The starting design was an 88-residue minibinder modelled against an NADPH-dependent FMN reductase-like domain-containing protein from Nitrobacteraceae.

Starting binder: RKVKNMTVDELLKEIKAFAKKHGIHHHHHDPKKYRKMSKDFIKKFSKFGHFIVKNAKGEKIKMRSPTQLFMFAMNLLFSEEDEEKKKQ

Target: MIKLLFLSGSSHIGSANWRLASAAAVVAEQSFGDRVEPVSLDLMQFDLPNLENASEHDRPEEAVRLKAAFDSVSGVFMSSDEYTGTYSAILRNAIGWLRRCDPKLRTPLDGMQVALCGTFGRGTGGLRGQPALQQFLRELGAVVIPQHLEMGTVENPFDREGRLLPKVQKQLLDGCLGKLCAKVIAAAAA

The predicted pose of the binder on its target:
């Protein structure tokens, strides 16, 4: 079984991107569950200290736990946006701790397949892609899936009865999630 | 590991009880309270390896972890709270 990590770069539970990360894990199980095990990660669960205030040698238990989660997977699906021109502070701090805790300090994500996807919620019509996050991840050794698809304005990928919206499912499968799954499955066969 | 079967209504009932116990609201939350609630929820369901959640139409949603179940349950709670806010 190939493990894939699913997380949001949003610092707000219930945000569109937080909900989209949850939905993407459901879709991965439905369409690839015979070969892919989705692992959901909720960054809001982690009490990570601010890296800028930490000693160079600090390795807090929460940071070690986060590192272990990333080390256990072959790929990552990140749901985030950069409508303000850069990625969130919570995501930057989390990734910084991965770098601090990895013996390959400059490339802690070496060989990690990463899909970046996102939605802007209601009516923003905002930026496309995640150029700053994409560049940062590549500097850390990640293999970022080249076709970054915005999901458009998706406030809630689930209907009121908990049913996944078919349009969201199709967009994920045709886009970033489907490409990530195909890539990690092909890599495992090699 | 054991499979846990639930309905959407049963899961919503569970997450409502957790939110009430920990003082979690859809508009804002104390990060410490959120972390404690999520840990308690995950612990309660940690003995199961798979979760099958059935909606009113009989459709099944398969989830592989208590964390995934928790996030799905919170989405249900927030969706219901959004509906109540709309009516007011």
């Amino acid at each position: 079984m190939i493990k894939l990590l699913f997380l949001s770069g949003s610092s707000h539970i219930g945000s569109a991107n937080w909900r989209l990360a949850s939905a993407a894990a459901v879709v991965a199980e439905q369409s690839f569950g015979d070969r892919v095990e989705p692992v959901s990660l909720d960054l809001m669960q982690f009490d990570l200290p601010n890296l800028e205030n930490a000693s160079e040698h600090d390795r807090p238990e929460e940071a070690v736990r986060l590192k272990a989660a990333f080390d256990s997977v072959s790929g990552v699906f990140m749901s985030s946006d950069e409508y303000t021109g850069t990625y969130s502070a919570i995501l930057r701090n989390a990734i910084g701790w991965l770098r601090r805790c990895d013996p390959k300090l400059r490339t802690p994500l070496d060989g990690m397949q990463v899909a970046l996807c996102g939605t802007f919620g209601r009516g923003t019509g905002g930026l496309r892609g995640q150029p700053a996050l994409q560049q940062f991840l590549r500097e850390l050794g990640a293999v970022v899936i080249p076709q970054h698809l915005e999901m458009g304005t998706v406030e809630n990928p689930f209907d009121r009865e908990g049913r996944l919206l078919p349009k969201v499912q199709k967009q994920l499968l045709d886009g970033c999630l489907g490409k990530l799954c195909a890539k990690v499955i092909a890599a495992a066969a090699a | 590991r054991k499979v846990k079967n639930m309905t959407v209504d049963e899961l919503l009932k569970e997450i409502k009880a957790f939110a009430k116990k920990h003082g979690i609201h859809h508009h804002h939350h104390d990060p410490k309270k959120y972390r404690k609630m999520s840990k308690d929820f995950i612990k309660k369901f940690s003995k199961f390896g798979h979760f099958i959640v059935k909606n009113a139409k009989g459709e099944k949603i398969k989830m592989r972890s208590p964390t995934q179940l928790f996030m799905f349950a919170m989405n249900l709670l927030f969706s219901e709270e959004d509906e109540e806010k709309k009516k007011q």

All structures and outcomes here were computed predictions, not measurements, and real binding may differ.

The binder's third helix lay across target Trp18, Arg19, Ser22 and Phe158. Its second helix met target Ile13 and the stretch from Asp42 to Asp47, while its third strand and the following loop formed salt bridges with target Arg163 and Glu29.

## Candidate 1

Predicted engagement of the target by the p.Met74Leu/p.Asp82Lys variant persisted essentially unchanged. In helix 3, leucine preserved methionine's hydrophobic contact with target Trp18. The charge reversal at 82 traded a salt bridge with target Arg19 for one with Glu155, plausibly an even exchange.

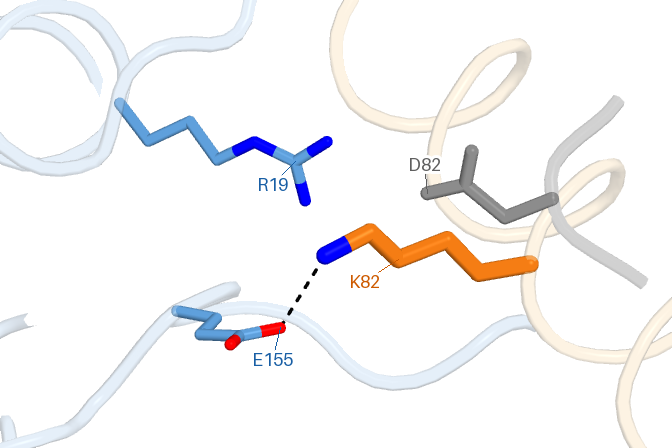
Binder p.Asp82Lys with target Arg19 and Glu155, showing the old side chain in gray, the new in orange and target residues in blue. In every panel, a dashed line is a polar contact in that particular model; the text counts only contacts that most of the models share.

## Candidate 2

Against the target, the p.Tyr34Met/p.Gln68Thr form was predicted to perform on a par with the starting design. In helix 2, Met34 still touched target Ile13 but lost tyrosine's contact with Met44 and hydrogen bond to Asp42. In helix 3, Thr68 hydrogen-bonded to target Ser40, which glutamine had only rested against, perhaps offsetting the loss.

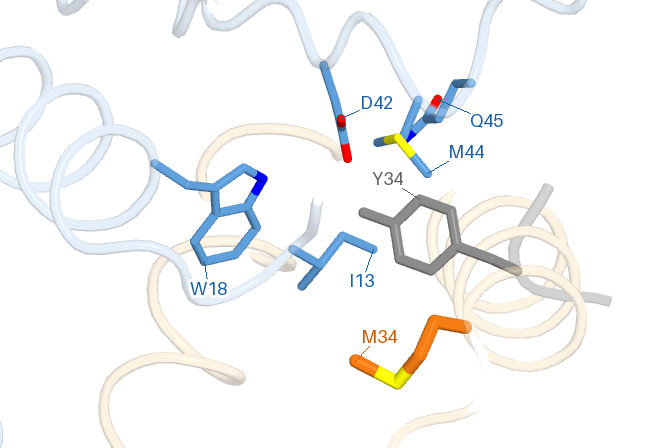
Binder p.Tyr34Met with target Ile13, Asp42 and Met44.

## Candidate 3

What p.Arg64Gln/p.Glu83Ile did, basically, was leave predicted binding as it was. At loop position 64, a hydrogen bond replaced the salt bridge to target Glu29, and the bond to the target's Gly33 backbone disappeared. Ile83 in helix 3 leaned on target Arg160, which glutamate had only grazed.

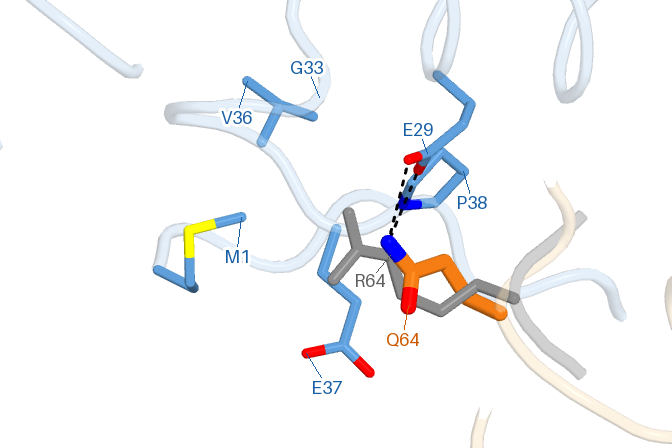
Binder p.Arg64Gln with target Glu29, Gly33 and Glu37.

## Candidate 4

The pair p.Met71Tyr/p.Glu83Gln seemed to diminish predicted affinity. In helix 3, Tyr71 kept methionine's contacts with target Trp18 and Ser22 and added hydrogen bonds to the backbone of Leu41 and Asp42. Binder Gln83 settled against target Arg160. However, binder Gln68 lost target Ser40, so the bulky ring may have disturbed its neighbours.

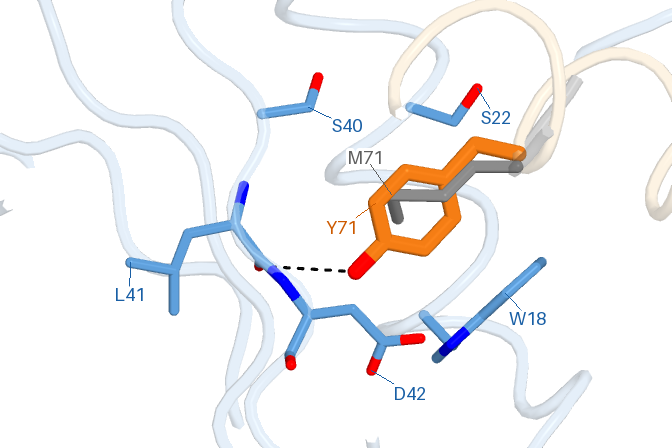
Binder p.Met71Tyr with target Trp18, Ser22, Leu41 and Asp42.

## Candidate 5

Swapped into the starting design, p.Met63Tyr/p.Arg64Lys/p.Lys86Arg impaired modelled binding. Tyr63 in strand 3 newly reached target Val26, while position 86 still had no lasting contact. Lys64 retained the salt bridge to target Glu29 but lost Glu37 and the Gly33 backbone bond. Since Gln64 had also lacked that bond, its loss alone seemed an insufficient explanation.

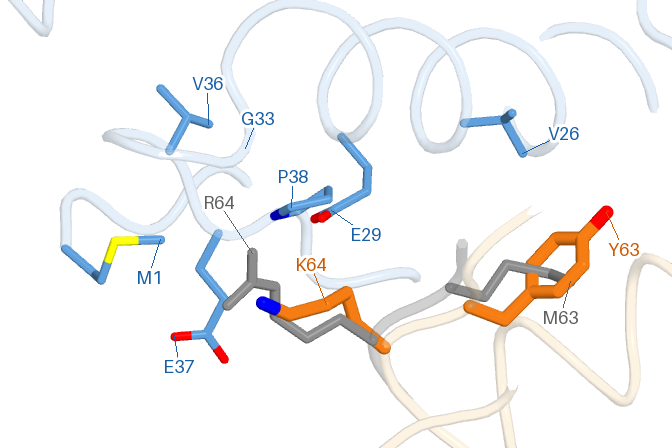
Binder p.Met63Tyr/p.Arg64Lys with target Val26, Glu29 and Gly33.

## Candidate 6

Predicted engagement of the target by the p.Gln68Thr/p.Met71Asn variant intensified, making it the best design so far. Thr68 again hydrogen-bonded to target Ser40, and Asn71 stayed against target Trp18 while giving up Ser22. Binder Asn55 and Ala56 also gained hydrogen bonds to target Glu161. Shorter polar side chains may have seated helix 3 better, and both were carried forward.

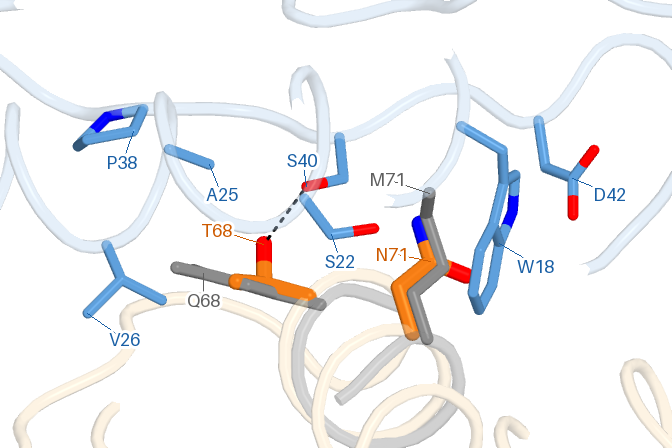
Binder p.Gln68Thr/p.Met71Asn with target Trp18, Ser22 and Ser40.

## Candidate 7

The p.Ala56Ser/p.Thr68Phe form was predicted to perform worse against the target than the best design so far. Loop residue 56 still hydrogen-bonded to target Glu161, although binder Asn55 lost its bond there. Phe68 spread over target Ala25, Val26, Pro38 and Ser40, but that added surface apparently could not make up for threonine's hydrogen bond.

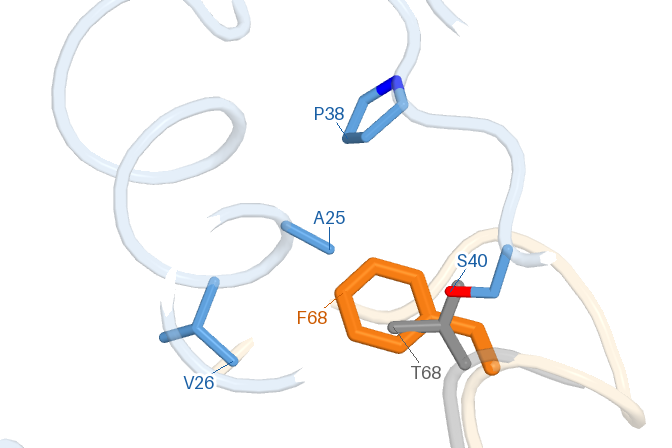
Binder p.Thr68Phe with target Ala25, Val26, Pro38 and Ser40.

## Candidate 8

What p.Glu59Asp/p.Phe72Tyr/p.Asn75Asp did was sharply reduce predicted binding. Asp59 in strand 3 kept the salt bridge to target Arg163. In helix 3, Tyr72 left target Phe158 and Gly162 to bond with the Glu161 backbone. Binder Asp75 gained a salt bridge to target Arg19 but lost Trp18, Phe158 and the Ser22 hydrogen bond. The new polar links probably failed to repay the lost aromatic packing.

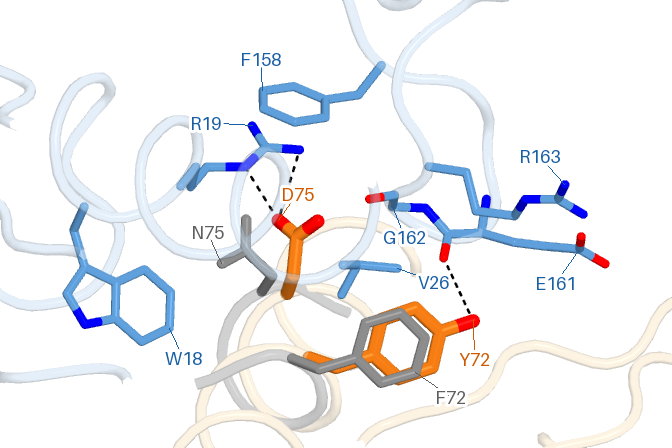
Binder p.Phe72Tyr/p.Asn75Asp with target Trp18, Arg19, Phe158 and Glu161.

## Candidate 9

The combination p.Ala56Asn/p.Thr67Ile/p.Phe72Gly seemed to diminish computed affinity greatly. Ile67 in helix 3 added target Gln45 to the existing Ser40 contact, but binder Asn56 merely brushed target Glu161, where alanine's backbone had bonded. Gly72 had no side chain to lay against target Phe158 and Gly162, a likely contributor to the decline.

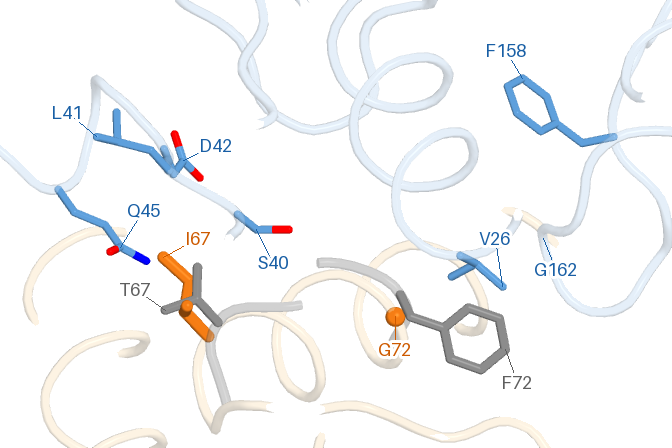
Binder p.Thr67Ile/p.Phe72Gly with target Ser40, Gln45, Phe158 and Gly162.

## Candidate 10

Swapped into the best design so far, p.Val8Lys/p.Tyr34Thr/p.Asn55Phe severely impaired predicted binding. Previously, Val8 in helix 1 had skimmed target Arg160 and Glu161, binder Tyr34 had contacted target Ile13, Asp42 and Met44, and Asn55 in strand 2 had bonded to the target's Glu161 backbone. The variant could not be placed reliably, so no new contacts explained the result.

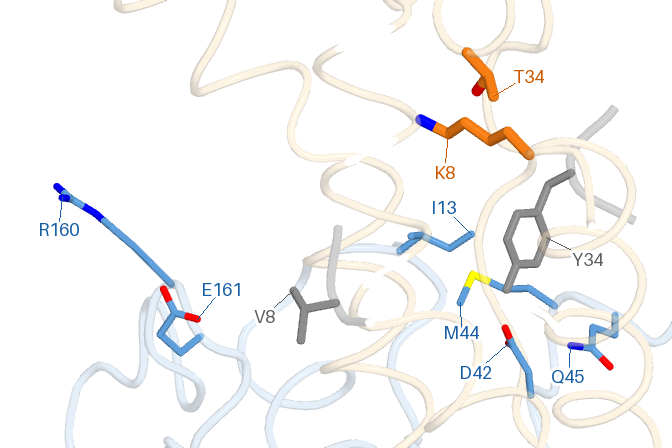
Binder p.Val8Lys/p.Tyr34Thr, laid onto the earlier design's pose, with target Ile13, Asp42, Arg160 and Glu161.

## Candidate 11

With p.Phe18Glu/p.His22Tyr, modelled engagement of the target intensified, and both substitutions were kept. Neither of these helix 1 positions held a stable target contact before or after. Binder His26 gained a hydrogen bond to the backbone of target Gly14, suggesting an indirect effect, but the contacts did not settle the cause.

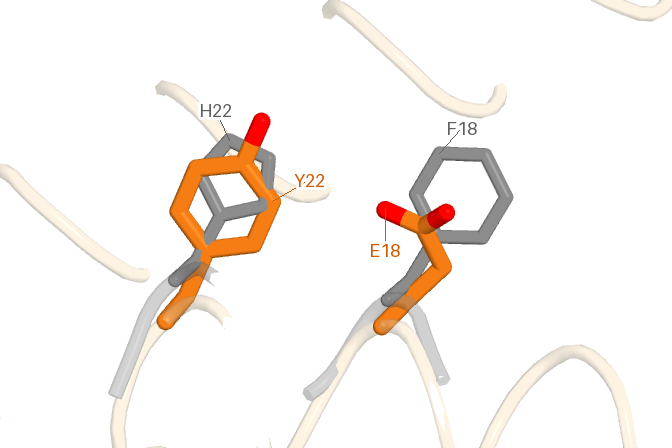
Binder p.Phe18Glu/p.His22Tyr, with no target residue close enough to draw.

## Candidate 12

Against the target, the p.Thr68Gln/p.Asn71Met form performed worse in prediction than the best design so far. Restoring the original residues cost the hydrogen bond to target Ser40, although binder Met71 reached target Ser22 and Asp42 as well as Trp18. This supported the short polar pair without separating their contributions.

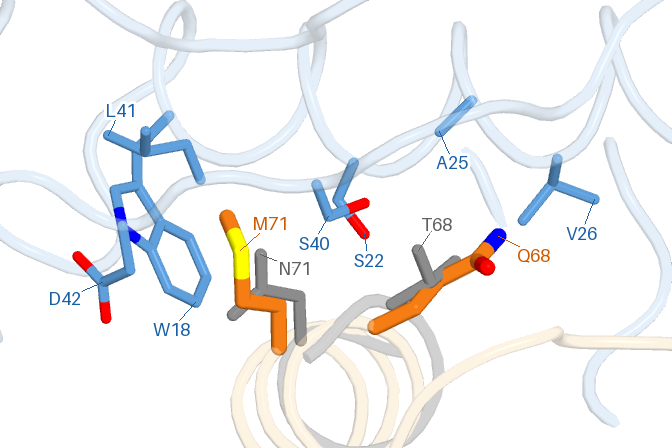
Binder p.Thr68Gln/p.Asn71Met with target Trp18, Ser22, Ser40 and Asp42.

## Candidate 13

What p.Ile61Asn/p.Lys62Arg/p.Asn71Val did was reduce expected binding steeply. In strand 3, Asn61 replaced packing against target Gly162 with hydrogen bonds to its backbone and to target Gln30, while binder Arg62 met target Glu29 more fully. Val71 touched target Ser22 as well as Trp18. Elsewhere, binder Ser79 lost its hydrogen bonds to target Arg19 and Asn156, which may have outweighed these gains.

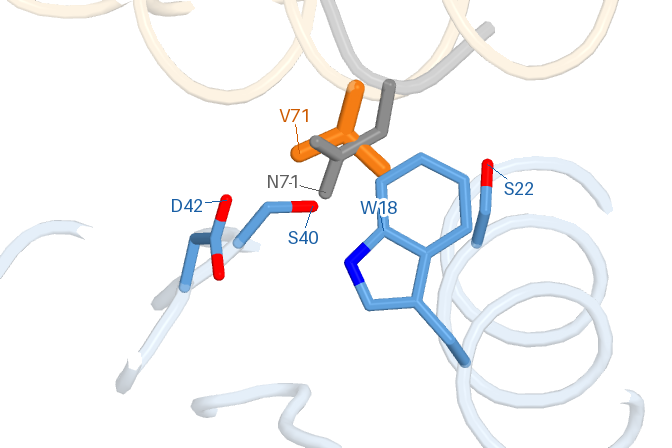
Binder p.Asn71Val with target Trp18 and Ser22.

## Candidate 14

The set p.Ala56Met/p.Glu59Asp/p.Asn75Arg seemed to diminish predicted affinity drastically. Met56 lost the backbone bond to target Glu161, while binder Asp59 remained paired with target Arg163. Arg75 reached target Ala23 and Gly162 but gave up Phe158 and the Arg19 hydrogen bond. A long, positive side chain probably fitted poorly beside that arginine.

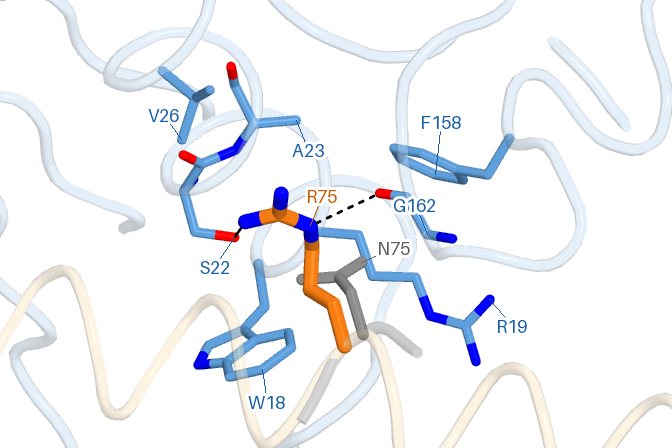
Binder p.Asn75Arg with target Trp18, Arg19, Ser22 and Phe158.

## Candidate 15

Swapped into the best design so far, p.Asn71Asp/p.Ser79Glu did not appreciably alter predicted binding and was not retained. Asp71 added hydrogen bonds to target Trp18 and Gln45 but brought a negative charge near Asp42. Further along helix 3, Glu79 touched target Asn156 without serine's hydrogen bonds to it and Arg19. Gains and losses may have cancelled.

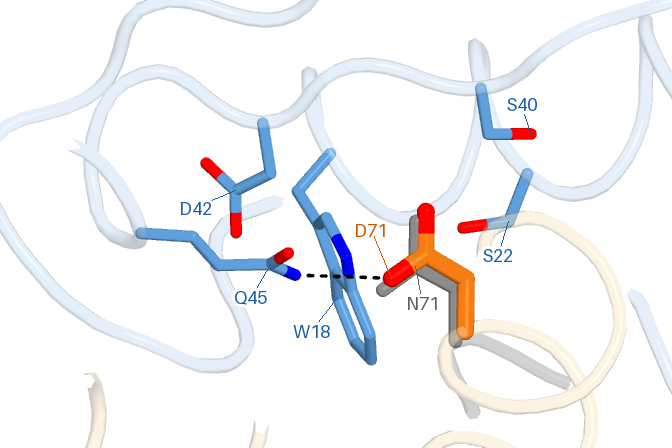
Binder p.Asn71Asp with target Trp18, Asp42 and Gln45.

## Candidate 16

Predicted engagement of the target by the p.Ser38Phe/p.Ser65Asp/p.Leu76Ile variant intensified, and the substitutions were kept. All three positions had made only glancing contacts. Now Phe38 in helix 2 lay against target Gln45, loop residue Asp65 met target Val39 and hydrogen-bonded to the Ser40 backbone, and Ile76 in helix 3 rested on target Arg160. Binder Tyr34 also moved its hydrogen bond from target Asp42 to Gln45. Together, the changes plausibly tightened the rim of the interface.

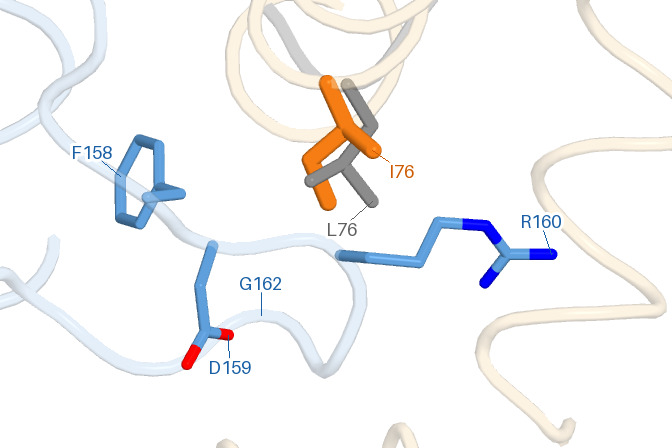
Binder p.Leu76Ile with target Phe158, Asp159, Arg160 and Gly162.

## The resulting design

Candidate 16 was the best overall and was predicted to bind far better than the starting design. It carried p.Phe18Glu/p.His22Tyr/p.Ser38Phe/p.Ser65Asp/p.Gln68Thr/p.Met71Asn/p.Leu76Ile.

Final binder: RKVKNMTVDELLKEIKAEAKKYGIHHHHHDPKKYRKMFKDFIKKFSKFGHFIVKNAKGEKIKMRDPTTLFNFAMNILFSEEDEEKKKQ

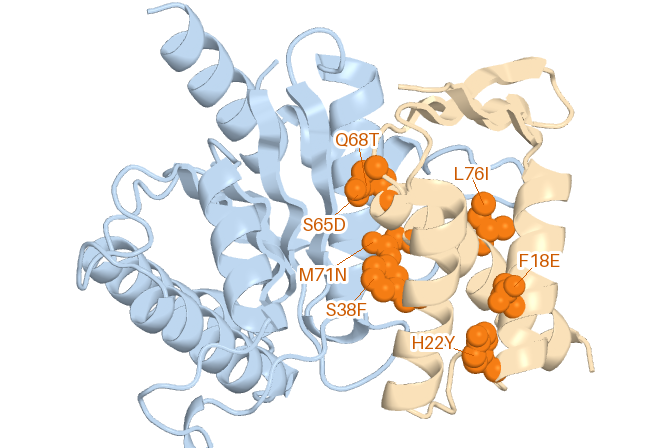
The final complex, with the target in pale blue, the binder in pale orange and side chains that differ from the start as orange spheres.

The predictions favored an interface carried by helix 3, with short polar side chains at three positions: Thr68 facing target Ser40, Asn71 facing target Trp18 and Gln45, and Asn75 facing target Arg19 and Ser22. They also favored a nonpolar aromatic ring at 72 against target Phe158. Around this core, the best design placed its aromatic Tyr34 and Phe38 by target Gln45, an acceptor at 65 by the target's Ser40 backbone, a hydrophobic residue at 76 by target Arg160, and hydrogen bonds from positions 55 and 56 to target Glu161.

The predictions disfavored variants with bulky rings at 68 or 71, valine at 71, glycine or tyrosine at 72, or a charge at 75, even when new contacts appeared. Each of those substitutions came with others, so the preference at any single position remained an inference.